Tuning a nanobody against a FeoA-like protein

The starting design is a 118-residue nanobody, modelled with all three CDR loops and part of its framework against a ferrous iron transporter FeoA-like domain-containing protein from Methanosarcinaceae. All structures and binding verdicts here are computed, and none has been checked by experiment.

Target sequence: MIAENSHLSLNPSLKTTTLSSMEPKKAGKISHLETKNTGILQKLIAMGILPGMPVTLLRRSPSYLFEVDQTRYAVDREIANHIYVSY

Starting nanobody: EVQLVESGGGLVQPGGSLTLSCAASGSTSNILLMAWYRQAPGKKRELVAGITINGRIRYADSVKGRFTISRDNAKNSVYLQMNSLRAEDTAVYYCAVLGRDDPGKVHWGQGTLVTVSS

This is the structural model for those sequences.
């Protein structure tokens, strides 16, 4: 069955921002992932960066360091822009 | 096109256990994610657990230590072992599958009801 929720998205009425724009050391929740680049999407899913998981941005420089479920990731701005978060 | 068949829901007492199953069929050659979401009455659908193509597993905090997700790649099936069930686990549980062939398109099952009540 395919519906409006065909994207892996939760709570679309909440205001979202990208991980790259997230305030450091604030807790958020991954709302959805950008789907236009299938290679990036596959990498994020394989890494366990899933809609619904809590996320904390730890710093923005020299790379975006963030934490999901006690795993820390360091990504460039392009990849960080593919991760949408809500608070 | 992917088709999902969920099973294993039912009525169980607090502290009890259930195993949910979801079998995927159709165009299943490159499944990136198999996950369980749930929706309780009056609440929004929430993640319960997910397992990725590479075997990485994620759980919602509310179920860690009680639920275990697993996958049988040969059967294109995902399972959710639910132990130490509580009244707040009462919900319709939905299987969700994300395939590589249509990236960003989530396939949902019809849902299976789990009721935890004495």

Numbering runs sequentially along each chain, and residues belong to the nanobody unless marked as the target's.

In CDR2, R58 hydrogen-bonds to target Y73 and the backbone of target M47 and G48, and joins framework K64 in salt-bridging target D69. R56 also bonds to the backbone of target M47. L32, T52, N54, L98, R100 and P103 line the target's helical stretch from T38 to A46, while L33, Y37 and L47 cover target L50 to M53. This design is the first reference, and any mutant that scores above the reference replaces it.

1. What does L32Y+R56W+R100Y do? Prediction: affinity decreases. In the reference, L32 and R100 meet target Q42, and R56 lies against target M47 and G48. The mutant cannot be placed reliably, so its contacts are unknown. Trading hydrogen-bonding arginines for bulky rings may be costly, but no single mutation can be blamed.

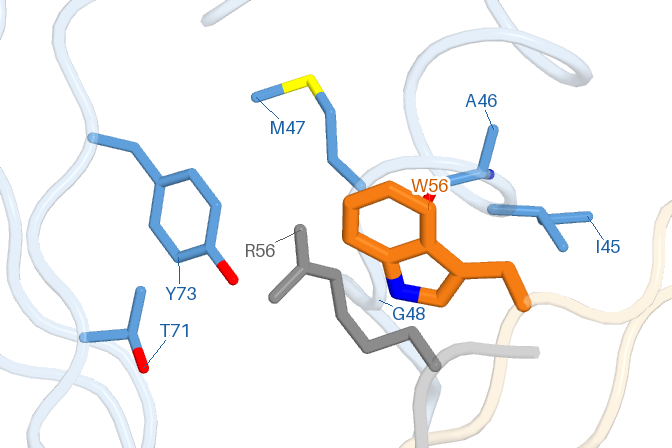
R56W near target I45 to G48, T71 and Y73, with the old side chain gray, the new one orange and target residues blue. Only one of the repeated predictions is pictured each time, with dashes for its possible hydrogen bonds; the text goes by what most predictions agree on, which may be fewer bonds.

2. How does G50Q+R58S+P103G fare? Prediction: it scores below the reference. No dependable binding mode emerges. Serine is probably too short to reproduce R58's bonds, glutamine may crowd target L50, and glycine removes the ring that rests on target T38 and L41.

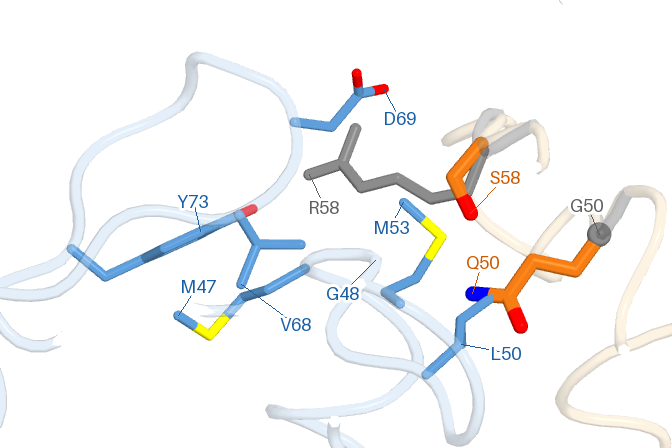
R58S and G50Q laid onto the reference pose, near target M47, G48, L50, M53, D69 and Y73.

3. What about Y59F? Prediction: affinity is essentially unchanged, and the mutation is not kept. Either ring only grazes target M53, suggesting that the hydroxyl matters little. A new bond between the backbones of G104 and target H7 brings no evident benefit.

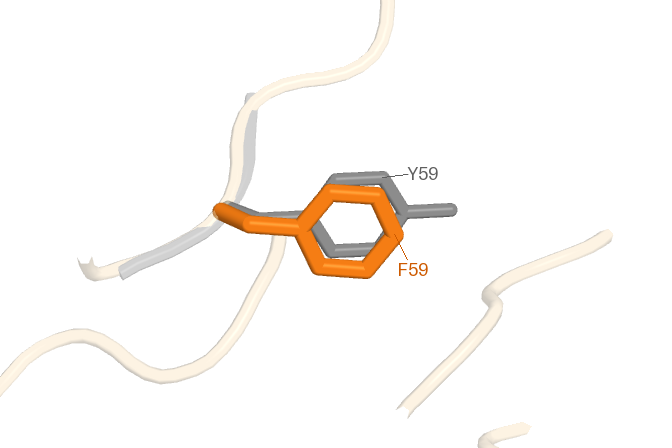
Y59F, with no target residue near enough to draw.

4. Where does T52V+R56K+R58K land? Prediction: below the reference. Its placement on the target is uncertain. Valine removes a hydroxyl beside target A46. The lysines keep the positive charge but lack arginine's flat, branched hydrogen-bonding group, so charge alone may not satisfy the backbone of target M47 and G48.

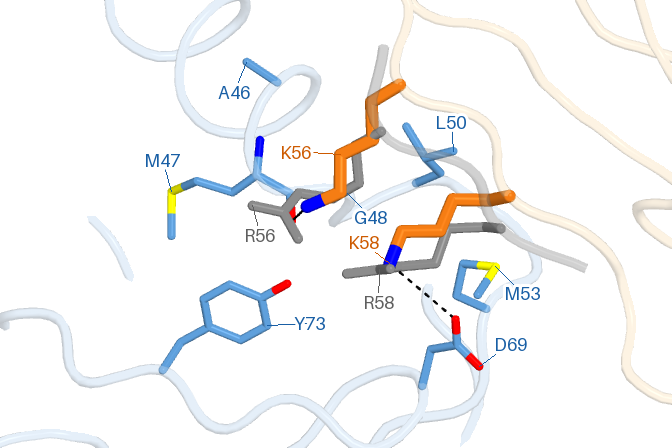
R58K and R56K near target A46 to G48, L50, M53, D69 and Y73.

5. What happens with T52D? Prediction: affinity decreases. Threonine sits against target A46, whereas the mutant has no trustworthy pose. A plausible reason is the cost of burying a negative charge on a largely nonpolar surface.

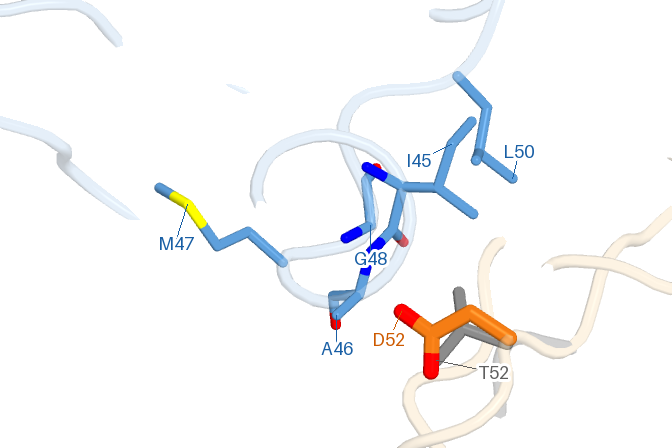
T52D laid onto the reference pose, near target I45 to G48 and L50.

6. How does R58Y compare? Prediction: it scores below the reference. The model gives no clear placement here either, but this mutation isolates position 58. Tyrosine cannot form a salt bridge with target D69 and is unlikely to reproduce arginine's bonds to the target backbone.

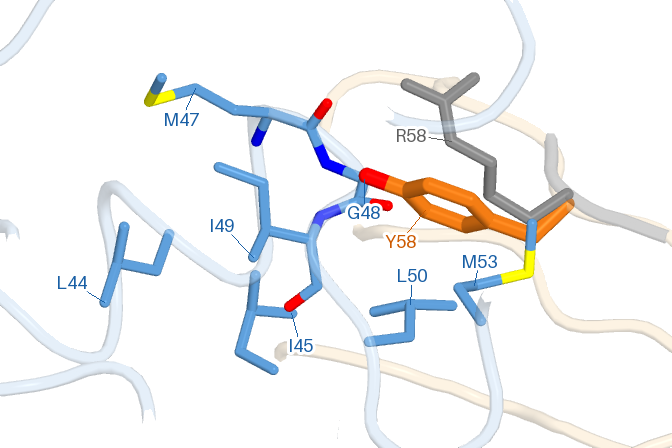
R58Y laid onto the reference pose, near target L44, I45, M47 to L50 and M53.

7. What does I53F do? Prediction: affinity increases greatly, and this mutant becomes the reference. Isoleucine makes no lasting contact, while phenylalanine lies across target Q42, I45 and A46. The larger ring probably helps by covering nonpolar surface on the helix. The nanobody also shifts: L33 reaches target I45, while K44, T52 and V106 leave target N11, A46 and L8, respectively.

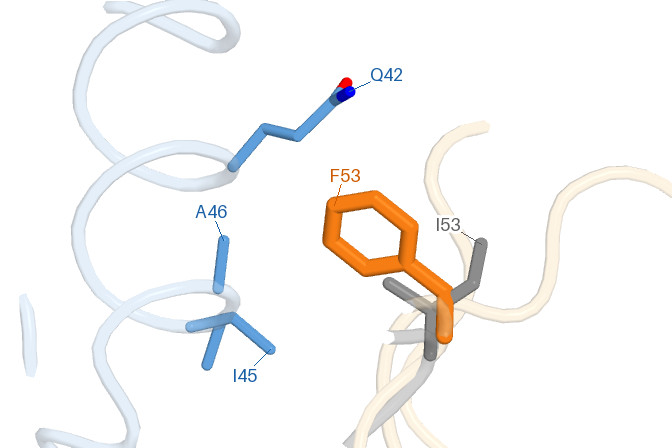
I53F beside target Q42, I45 and A46.

8. What comes of G50A+F53Y+R58K? Prediction: it scores far below the reference. In a shifted pose, Y53 keeps the ring's contacts and adds hydrogen bonding to target Q42, and A50, like glycine, only brushes target L50. K58 retains the salt bridge but loses the hydrogen bonds to target M47, G48 and Y73. That loss is the likeliest cause, though the mutations are not separated.

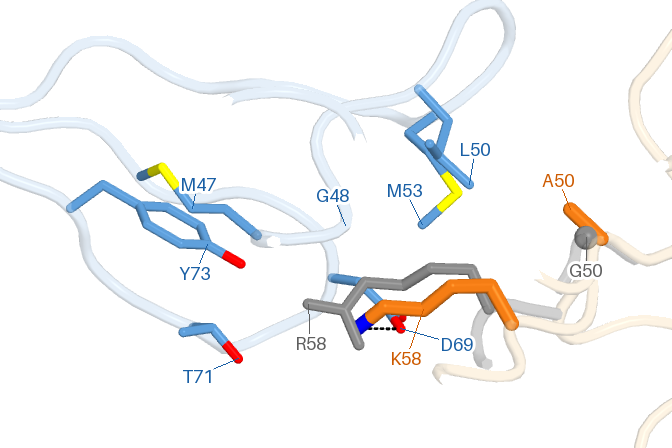
R58K and G50A near target M47, G48, L50, M53, D69 and Y73.

9. How does R100L+P103G+V106L fare? Prediction: affinity increases, and all three mutations carry forward. L100 stays on target T38 but gives up the hydrogen bond to target Q42. G103 forms a backbone-to-backbone bond with target T35, perhaps because glycine is flexible and has the amide hydrogen that proline lacks. Position 106 moves from the target's N-terminus to its P51, which Y37 now also leans on. L32 gains target L41 and I45, while L33 loses the latter. The credit belongs to the set.

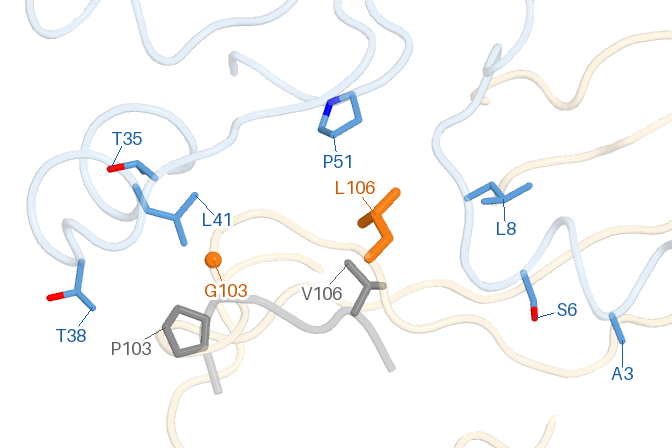
P103G and V106L near target A3, S6, L8, T35, T38, L41 and P51.

10. What about R58D+Y59L+G104F? Prediction: affinity decreases sharply. D58 keeps only the contact with target L50 and brings a negative charge to the patch containing target D69. The pose moves, K64 loses its salt bridge, and N54 and R56 lose their bonds to the backbone of target A46. L59 has no stable contact, and F104 meets target E34 and T35. The charge reversal is the main suspect.

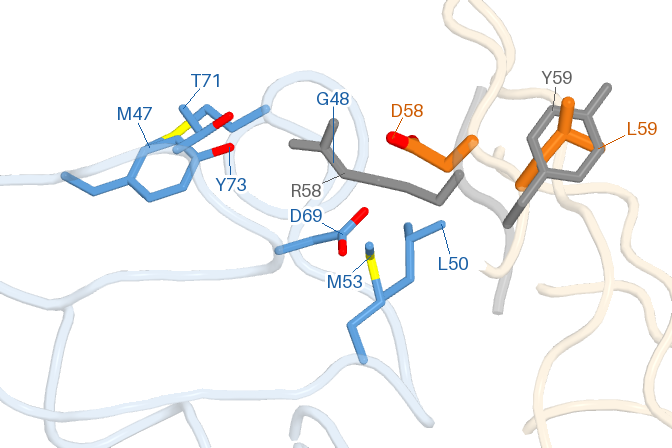
R58D and Y59L near target M47, G48, L50, M53, D69 and Y73.

11. Where does F53W+R56I+D101N land? Prediction: about level with the reference, which stays. W53 covers target Q42 and A46 but not I45, I56 gives up the bonds to the backbone of target A46 and M47, and position 101 still skims target T38. R56 thus seems more replaceable than R58, unless the other mutations compensate.

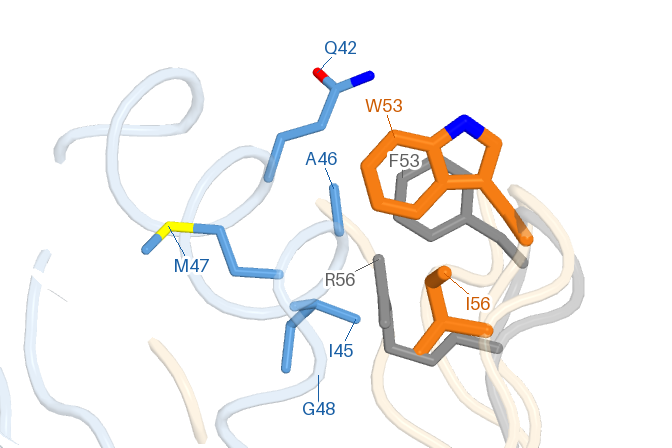
F53W and R56I near target Q42 and I45 to G48.

12. What does R58L+L98Y+G104I do? Prediction: it scores far below the reference. L58 touches target G48 and L50 but makes none of arginine's polar bonds. Y98 reaches target L33, I45 and P51, and I104 meets target K36 and L41. The nanobody shifts, breaking the bonds from R56 to target A46 and from G103 to target T35. The new nonpolar contacts apparently cannot make up for the lost bonds.

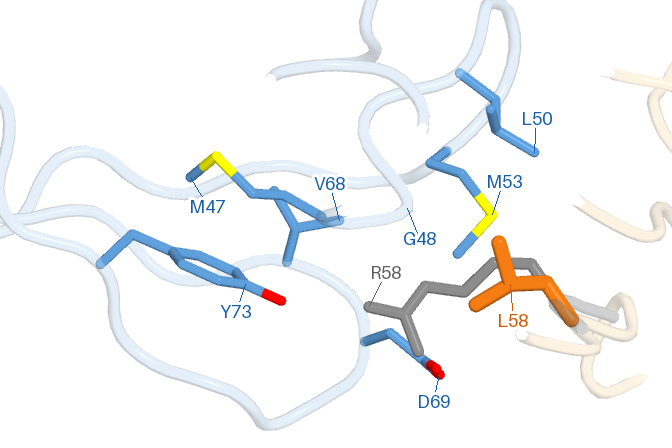
R58L near target M47, G48, L50, M53, D69 and Y73.

13. How does G50D compare? Prediction: a large decrease in affinity. Position 50 hardly contacts target L50 before or after, but its surroundings change. R58 loses its bond to target M47, L47 leaves target G52, and Y37 no longer rests on target P51, although T52 gains target L50 and L98 gains target P51. A charged side chain probably fits poorly here and disturbs its neighbours.

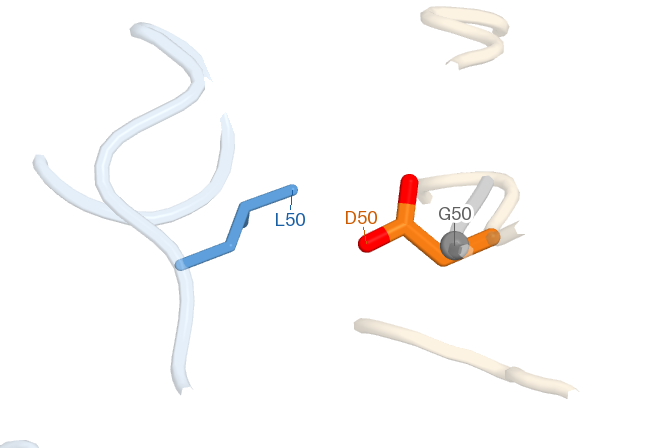
G50D beside target L50.

14. What comes of N30G+L98I+D102S? Prediction: it scores above the reference and replaces it. I98 keeps target L41 and trades target I45 for P51. S102 comes just within reach of target L41, and position 30 still has no lasting contact. A better nonpolar fit or the removal of a charge could help, but these small changes do not clearly explain the gain.

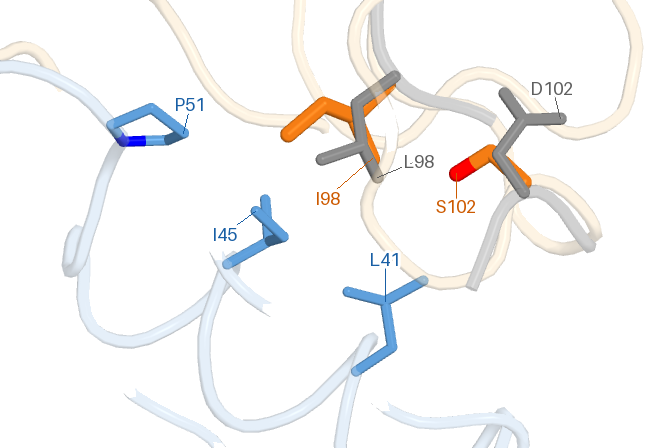
L98I and D102S near target L41, I45 and P51.

15. What happens with G99F? Prediction: affinity holds about steady, so glycine stays. Despite its size, phenylalanine only grazes target L41, as glycine does. L100 gains target Q42 while I98 loses target L41, and these changes may cancel.

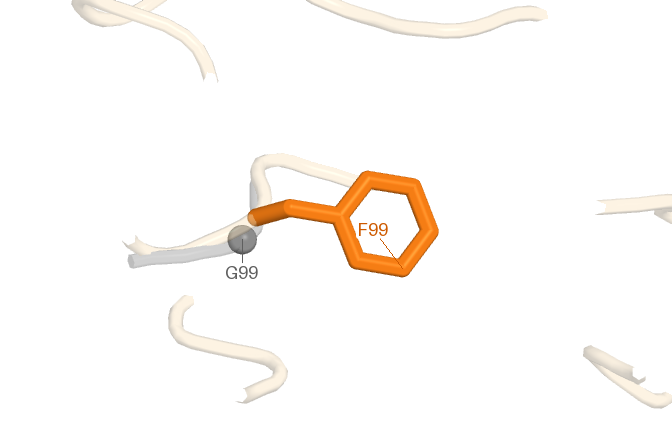
G99F, with no target residue near enough to draw.

16. How does D101N fare alone? Prediction: it roughly ties with the reference and is not adopted. Both side chains make only glancing contact with target T38, so this charge seems to matter little.

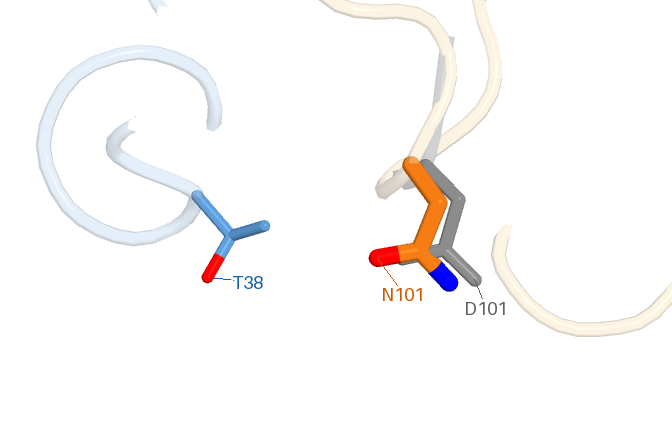
D101N beside target T38.

The best design in the series is mutant 14, which carries N30G+I53F+L98I+R100L+D102S+P103G+V106L. Its predicted affinity is far above that of the start, and its interface is modelled with confidence.

Final nanobody: EVQLVESGGGLVQPGGSLTLSCAASGSTSGILLMAWYRQAPGKKRELVAGITFNGRIRYADSVKGRFTISRDNAKNSVYLQMNSLRAEDTAVYYCAVIGLDSGGKLHWGQGTLVTVSS

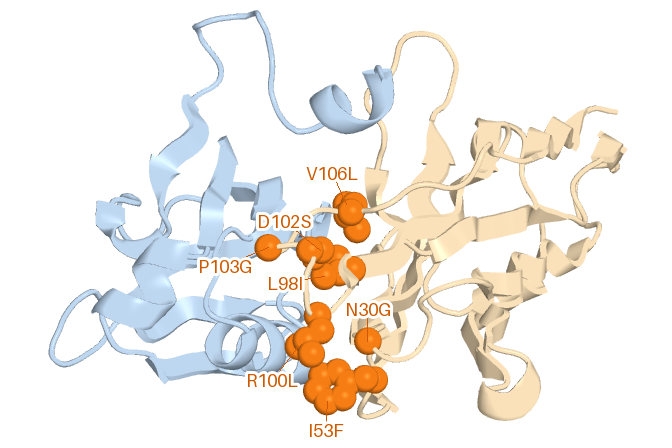
The final complex, with the target pale blue, the nanobody pale orange and side chains that differ from the start as orange spheres.

Against this target, the predictions favor a polar anchor beside a broad nonpolar contact. The anchor is arginine at 58, which bonds to target D69, Y73 and the backbone of target M47 and G48, with N54, R56 and K64 making polar contacts nearby. On the target helix, they favor an aromatic ring at 53, where phenylalanine gives the clearest single gain.

L32, I98, L100 and L106 extend the nonpolar cover over the helix and target P51, while L33, Y37 and L47 hold target L50 to M53. Glycine at 103 pairs with the backbone of target T35. The CDR3 choices are supported only as groups, and conservative changes at 59 and 101, or a ring at 99, make little difference.

The predictions argue against aspartate at 50 or 52, and glycine looks safest at 50. They also argue against replacing R58: every mutant that does so scores below its reference, even when lysine preserves the charge.